# Fitting a minibinder to the mixed surface of an mRNA interferase

The site on this mRNA interferase posed two chemical problems at once. It presented hydrophobic side chains for a binder to cover, but beside them lay charged and polar loops, whose groups would need new partners if binding displaced their water.

Target sequence: MRRGEVWVAQLNPNRGSEIGKIRPVLVIQADELTAVGDNPIIVLPITTQIYPSFKRWRISLPARDRLLKDGQIIVDQPRAIDRSRFGEGPLTTLTTDELASVEKSLKAVMGMW

Starting minibinder, 64 residues: SEEELFNELVRVSRRVGADPELVAYLMQIIFGYDGDEDLTPEERAKKEEAIREAREFVKKYENQ

Computed backbone of the complex, before any changes:
């Protein structure tokens, strides 16, 4: 798993308004931290059930490679998940420009502007 | 259930290491969506076939 890759992951159990289910996720964690080897992986959930465009913290991700449906990256729900939650992958990898858009939105969500 | 299938498929695939490209293919077809409401009839048929293939994979390797 590397930063910018999309994988299938199990997000259950979840609680309340947390995004759950088995779904695509974007790995946003730095590769250097992932290389430590026994720590969780920080991800952003992806939905293929597109809500109205008024939610600012979503970034469109077009279908390509092994990602079969258009999705939205849910930038305001970062989650650290255990490595055992990942399936096989990657489904696709974000371009440099796509990843830069996610990073900008994530900084804003985290109050780091 | 899909959760049980996911867990069995991950567990068996990691234990035996067989055919990781097939497993990645099946996972995207079965689990690359977050709701069946968005699937066309053709996509749903493909998902059902992929579920059958995944169950066969689990059964083939569960006792090895």
């Amino acid at each position: 798993m590397r930063r910018g890759e999309v994988w299938v992951a199990q997000l259950n159990p979840n609680r309340g308004s947390e995004i759950g289910k088995i779904r695509p996720v974007l790995v946003i964690q730095a590769d250097e931290l992932t290389a430590v080897g026994d720590n969780p992986i920080i991800v952003l959930p992806i939905t293929t059930q597109i809500y109205p465009s008024f939610k600012r913290w979503r970034i469109s991700l077009p279908a390509r490679d092994r990602l079969l449906k258009d999705g939205q990256i849910i930038v305001d729900q970062p989650r650290a998940i255990d490595r055992s939650r990942f399936g096989e992958g990657p489904l696709t990898t974000l371009t440099t420009d796509e990843l830069a858009s996610v990073e900008k939105s994530l900084k804003a969500v985290m109050g780091m502007w | 259930s899909e959760e049980e299938l996911f867990n069995e498929l991950v567990r068996v695939s990691r234990r035996v290491g067989a055919d990781p490209e097939l497993v990645a293919y099946l996972m995207q077809i079965i689990f690359g969506y977050d709701g069946d409401e968005d699937l066309t009839p053709e996509e749903r048929a493909k998902k059902e076939e992929a579920i059958r293939e995944a169950r066969e994979f689990v059964k083939k390797y569960e006792n090895q």

All structures and outcomes here were computed, so statements about binding are predictions with no measured affinity behind them.

Initially, Phe6 in binder helix 1 and Phe31 in helix 2 lay against target strand residues Val8 and Ile22. Helix 2 also reached the target loops around Leu68 and Glu88, while the following binder loop supplied polar contacts. Mutations always refer to the binder, and each variant was compared with its parent, the best design up to that point.

## Helices 1 and 2 along the target's loops

R14M+D38S was predicted to be neutral. Binder Arg14, in helix 1, had hydrogen-bonded to the backbone of target Arg83 and Phe86, which methionine's side chain could not do. Loop residue 38 also lost its backbone hydrogen bond to target Lys69. These links appeared dispensable, although new contacts elsewhere may have compensated. The parent was retained.

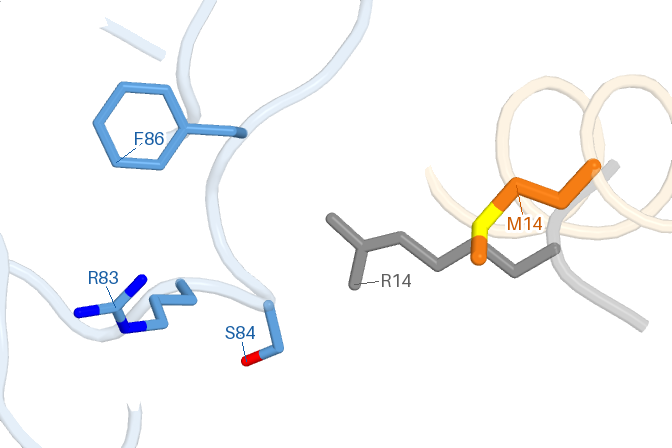
R14M beside target Arg83, Ser84 and Phe86, with the old side chain gray, the new one orange and target residues blue. Only one of the repeated predictions is pictured each time, with dashes for its possible hydrogen bonds; some don't hold up in repeat predictions, and the text doesn't count them.

M27R+Q28D produced a large predicted loss. In helix 2, Met27 had rested on target Gly87 and Glu88, and Gln28 on target Arg66 and Leu68. The variant could not be placed reliably on the target. Each new charge had an opposite charge nearby, but the cost of partly burying them may have outweighed any attraction.

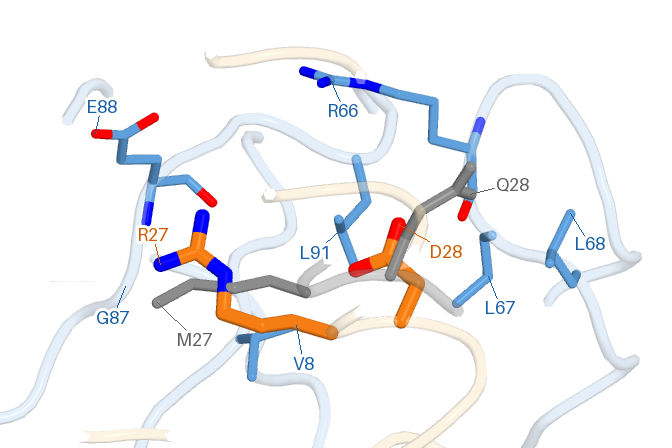
M27R+Q28D near target Arg66, Leu68, Gly87 and Glu88.

With R14Q+A24T, the modelled interaction stayed about as strong. Position 14 again lost its contacts. In helix 2, Thr24 leaned on target Arg66, which alanine had only grazed, and binder Glu21 formed a salt bridge with the same arginine. With no net benefit, neither mutation was kept.

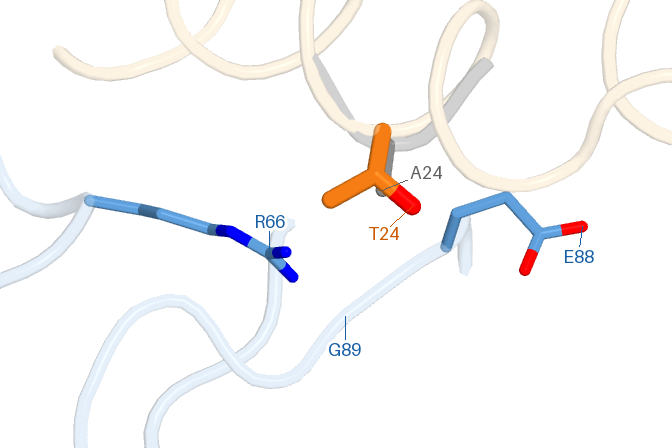
A24T facing target Arg66, Glu88 and Gly89.

## The binder loop and its flanking helices

M27Y+D34H weakened the modelled interaction. Loop residue Asp34 had formed a salt bridge with target Arg23 and hydrogen bonds with target Lys21, Thr47, Thr48 and Gln49. Histidine lacked the negative charge for that network, while tyrosine put a rigid ring in place of flexible Met27. Either could have been responsible, and no reliable binding arrangement emerged.

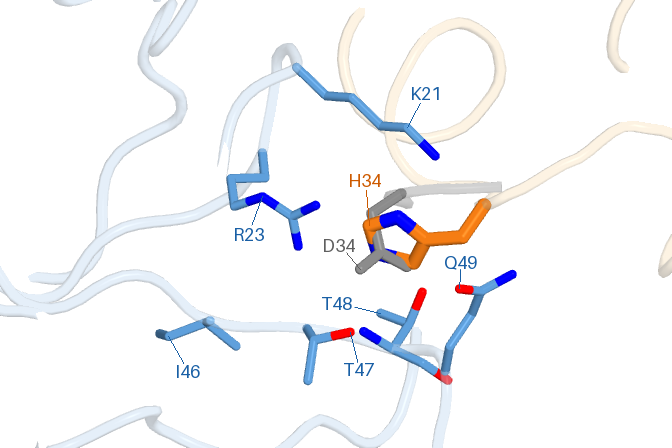
D34H among target Lys21, Arg23, Thr47, Thr48 and Gln49.

Y33V+E43D made little predicted difference and was set aside. Loop residue Tyr33 had hardly met the target, whereas valine settled against target Lys69. In helix 3, Asp43 preserved the salt bridge that Glu43 had made to that lysine, suggesting that either acid could reach it.

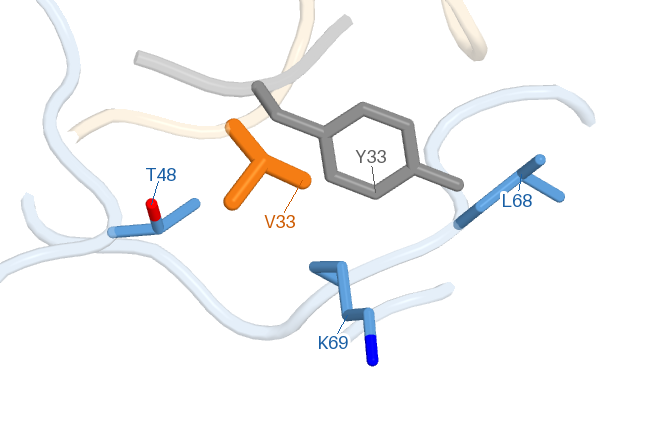
Y33V near target Thr48, Leu68 and Lys69.

L26Y+G35D also left predicted binding essentially unchanged, so the parent stayed. Position 26 in helix 2 made no lasting target contact as either residue. In the loop, Asp35 added a hydrogen bond to target Gln49, but binder Asp34 lost one to that residue's backbone. The gain and loss may have cancelled.

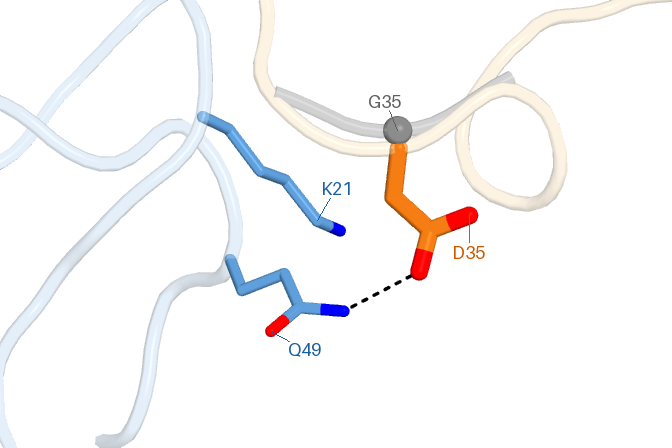
G35D beside target Lys21 and Gln49.

## The strand face and the Leu68 loop

F6K+P20N was predicted to be strongly deleterious. Binder Phe6 had spread across target Val8, Ala9, Gln10, Ile22 and Gly87, whereas Pro20 in helix 2 had only brushed target Glu88. Replacing that broad ring with a charged chain seemed the likelier cause, although the variant's position was too uncertain to show new contacts.

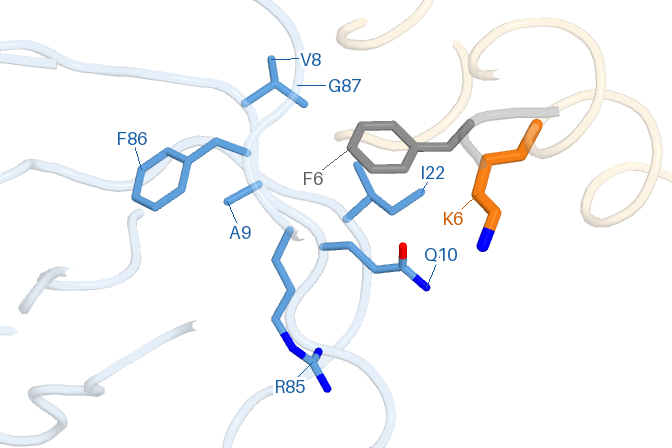
F6K over target Val8, Ala9, Gln10, Ile22 and Gly87.

Q28I+F31I brought a predicted loss, with no dependable model of the complex. Isoleucine kept position 31 hydrophobic but may not have covered target Val8 and Ile22 as phenylalanine had. At position 28, its branch close to the backbone may have crowded target Arg66 and Leu68.

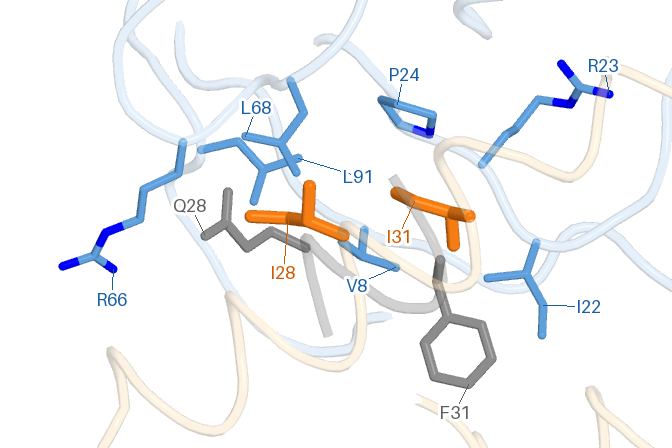
Q28I+F31I near target Val8, Ile22, Arg66 and Leu68.

The modelled interaction became much weaker with F6L+F31H. Both phenylalanines over target Val8 and Ile22 were gone, and the binder had no well-defined placement. Leucine offered less surface and histidine a more polar ring, so this patch may have needed both breadth and hydrophobicity.

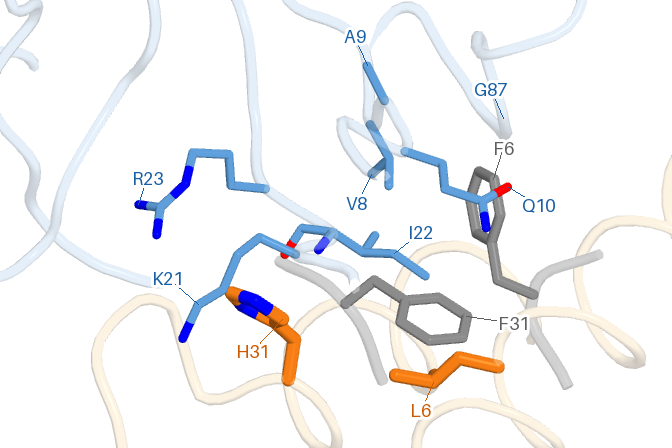
F6L+F31H against target Val8, Gln10 and Ile22.

E3D+I29Q came out neutral in the prediction and was not adopted. In helix 1, Asp3 kept the hydrogen bond that Glu3 had made to target Asn12 and added one to target Gln10. Position 29 in helix 2 only skimmed target Leu68 before and after. Both positions appeared tolerant of these changes.

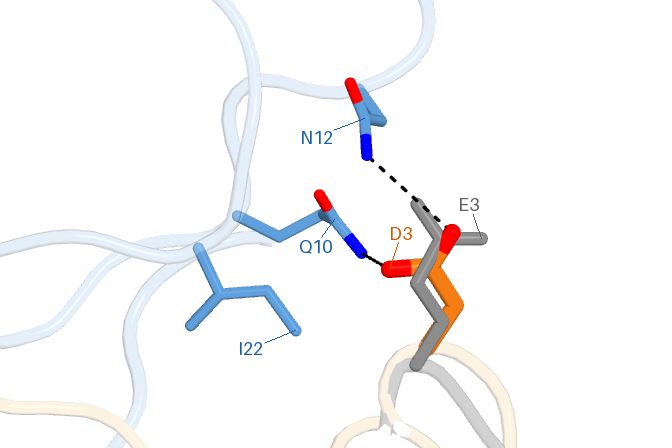
E3D beside target Gln10, Asn12 and Ile22.

For Q28K+D38K, the result was a predicted loss. Binder Gln28 had lain against target Arg66 and Leu68, and the backbone of Asp38 had bonded to target Lys69. No trustworthy arrangement remained to inspect, but adding two positive charges near this basic loop could have caused repulsion.

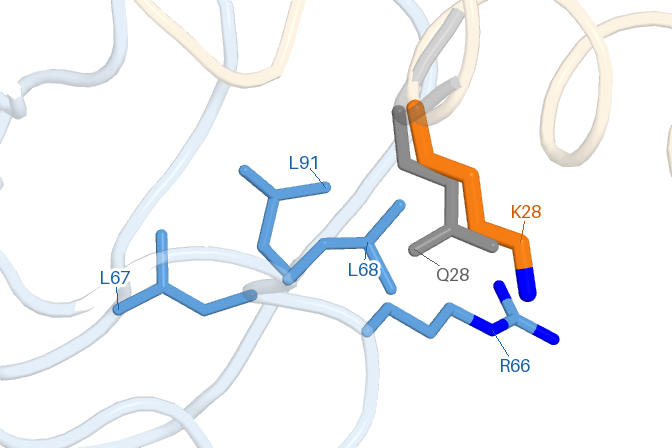
Q28K near target Arg66, Leu67, Leu68 and Leu91.

F6I+Q28L sharply weakened the modelled interaction and left the binder's placement unresolved. Isoleucine may have been too compact to reproduce binder Phe6's coverage of the target strands. Leucine, meanwhile, replaced the amide of Gln28 with nonpolar bulk beside target Arg66 and Leu68.

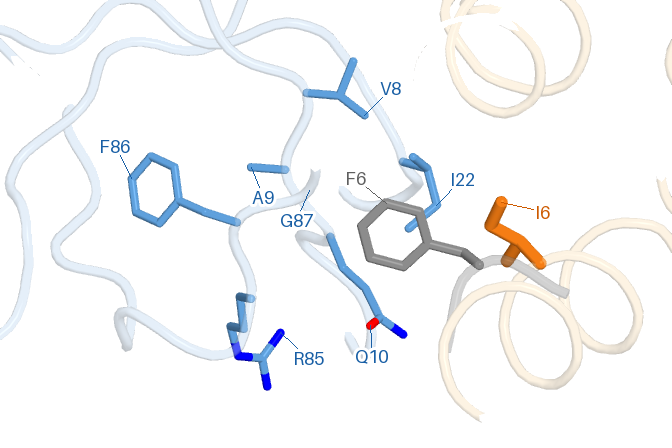
F6I over target Val8, Ala9, Gln10, Ile22 and Gly87.

R14Y+Q28L was predicted to be deleterious, again without a reliable complex. Tyrosine removed the arginine that had bonded to target Arg83 and Phe86, but earlier replacements there had been tolerated. Suspicion therefore fell on Leu28, though the ring might also have interfered. The steeper loss when Q28L accompanied F6I pointed to a role for binder Phe6.

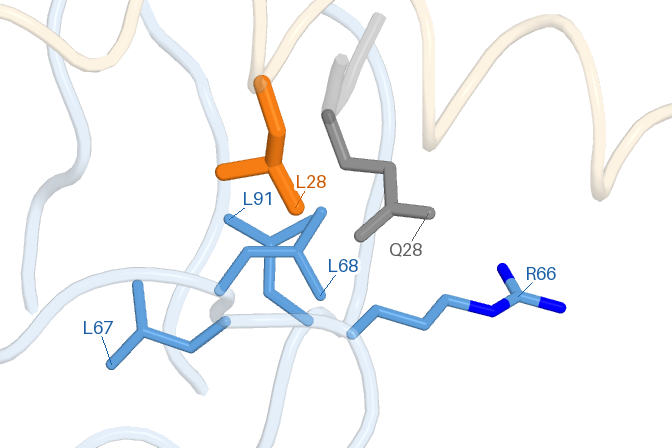
Q28L near target Arg66, Leu67, Leu68 and Leu91.

## Helix 2 and the loop against Arg66 to Lys69

A24I+Y33F gave a predicted gain. Where binder Ala24 had made only glancing contact, isoleucine pressed against target Arg66, Glu88, Gly89 and Leu91. Phe33, lacking tyrosine's hydroxyl, lay against target Lys69, and binder Glu21 paired with target Arg66. That pairing had also appeared in neutral variants, as had packing of residue 33 on Lys69. Better filling at position 24 was thus a plausible explanation, though it was not tested alone. This variant became the parent.

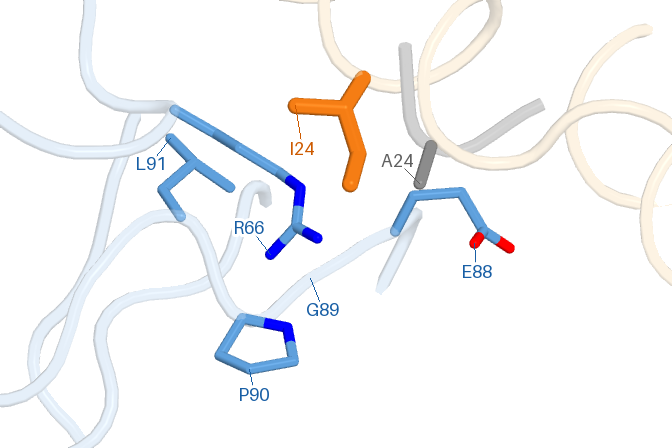
A24I among target Arg66, Glu88, Gly89, Pro90 and Leu91.

With E2W+Y25S, the modelled interaction got weaker. Position 2 in helix 1 stayed at the fringe of target Ile22 despite its larger side chain. In helix 2, serine gave up Tyr25's contact with target Leu68, and binder Ile29 lost its packing there too. Uncovering that leucine, or reducing helix stability with serine, might have explained the loss.

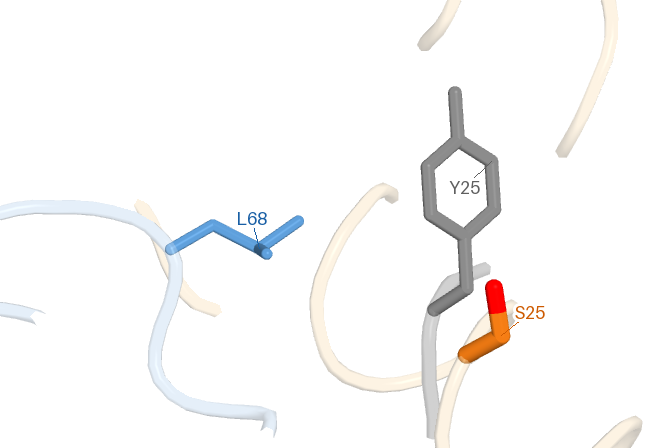
Y25S beside target Leu68.

Q28A+I29N yielded a large predicted gain. In the parent, Gln28 had hydrogen-bonded to the backbone of target Arg66 and Leu68 and touched target Leu68 and Leu91. Alanine gave up those bonds yet sat against Arg66 and Leu68, while Asn29 made less contact with Leu68 than isoleucine had. Binder Phe6 and Phe31 both gained packing on target Val8. A small residue at 28 may have let the helices seat better, consistent with the losses in every variant carrying a larger replacement there, although Asn29's share remained unknown. Both mutations were carried forward.

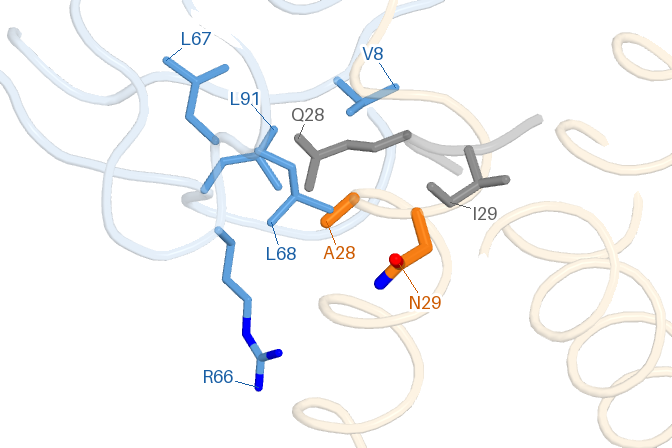
Q28A+I29N near target Val8, Arg66, Leu68 and Leu91.

R14N+F33N led to a predicted loss and was rejected. Asn14 lost arginine's bonds to target Arg83 and Phe86, and Asn33 touched target Thr48 instead of Lys69. Because methionine and glutamine had been tolerated at 14 in the starting design, losing nonpolar contact with the lysine's long chain was a reasonable suspect. Asparagine's poor helix preference at 14 could also have contributed.

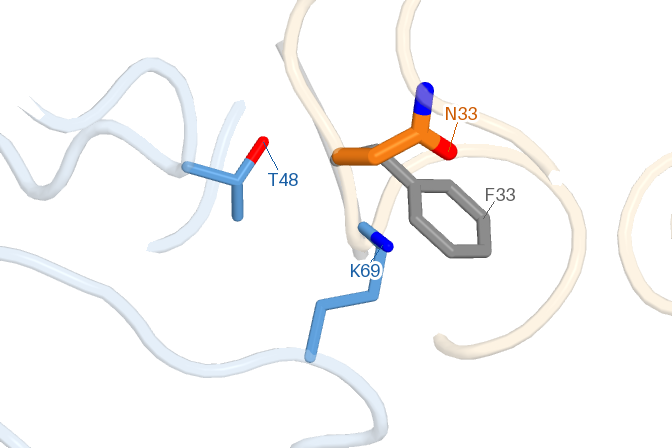
F33N near target Thr48 and Lys69.

## The whole interface

The best design overall carried A24I+Q28A+I29N+Y33F. Its predicted binding was far stronger than the starting design's, and its interface was modelled with confidence.

Final sequence: SEEELFNELVRVSRRVGADPELVIYLMANIFGFDGDEDLTPEERAKKEEAIREAREFVKKYENQ

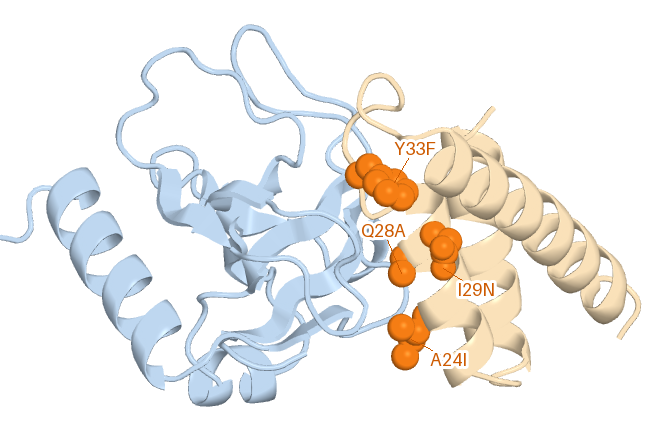
The final complex, with the target pale blue, the binder pale orange and side chains that differ from the start shown as orange spheres.

Because mutations came in pairs, the lessons for single positions remain inferences. The predictions favor phenylalanines at binder positions 6 and 31 over target Val8 and Ile22, with flexible Met27 alongside. They favor a branched hydrophobic residue at 24 against target Arg66, Glu88 and Gly89, tyrosine at 25, and a very small side chain at 28 against target Arg66 and Leu68. In the binder loop, they favor a nonpolar residue at 33 against target Lys69, and Asp34 paired with target Arg23 and bonded to the Thr47 to Gln49 segment. Either acid at binder position 43 can pair with target Lys69.

The predictions argue against shrinking the two phenylalanines or making them polar, removing the charge at 34, and putting charge or bulk at 27 or 28. Extra hydrogen bonds at the margins brought no predicted benefit, whereas both gains were consistent with a closer fit between nonpolar surfaces.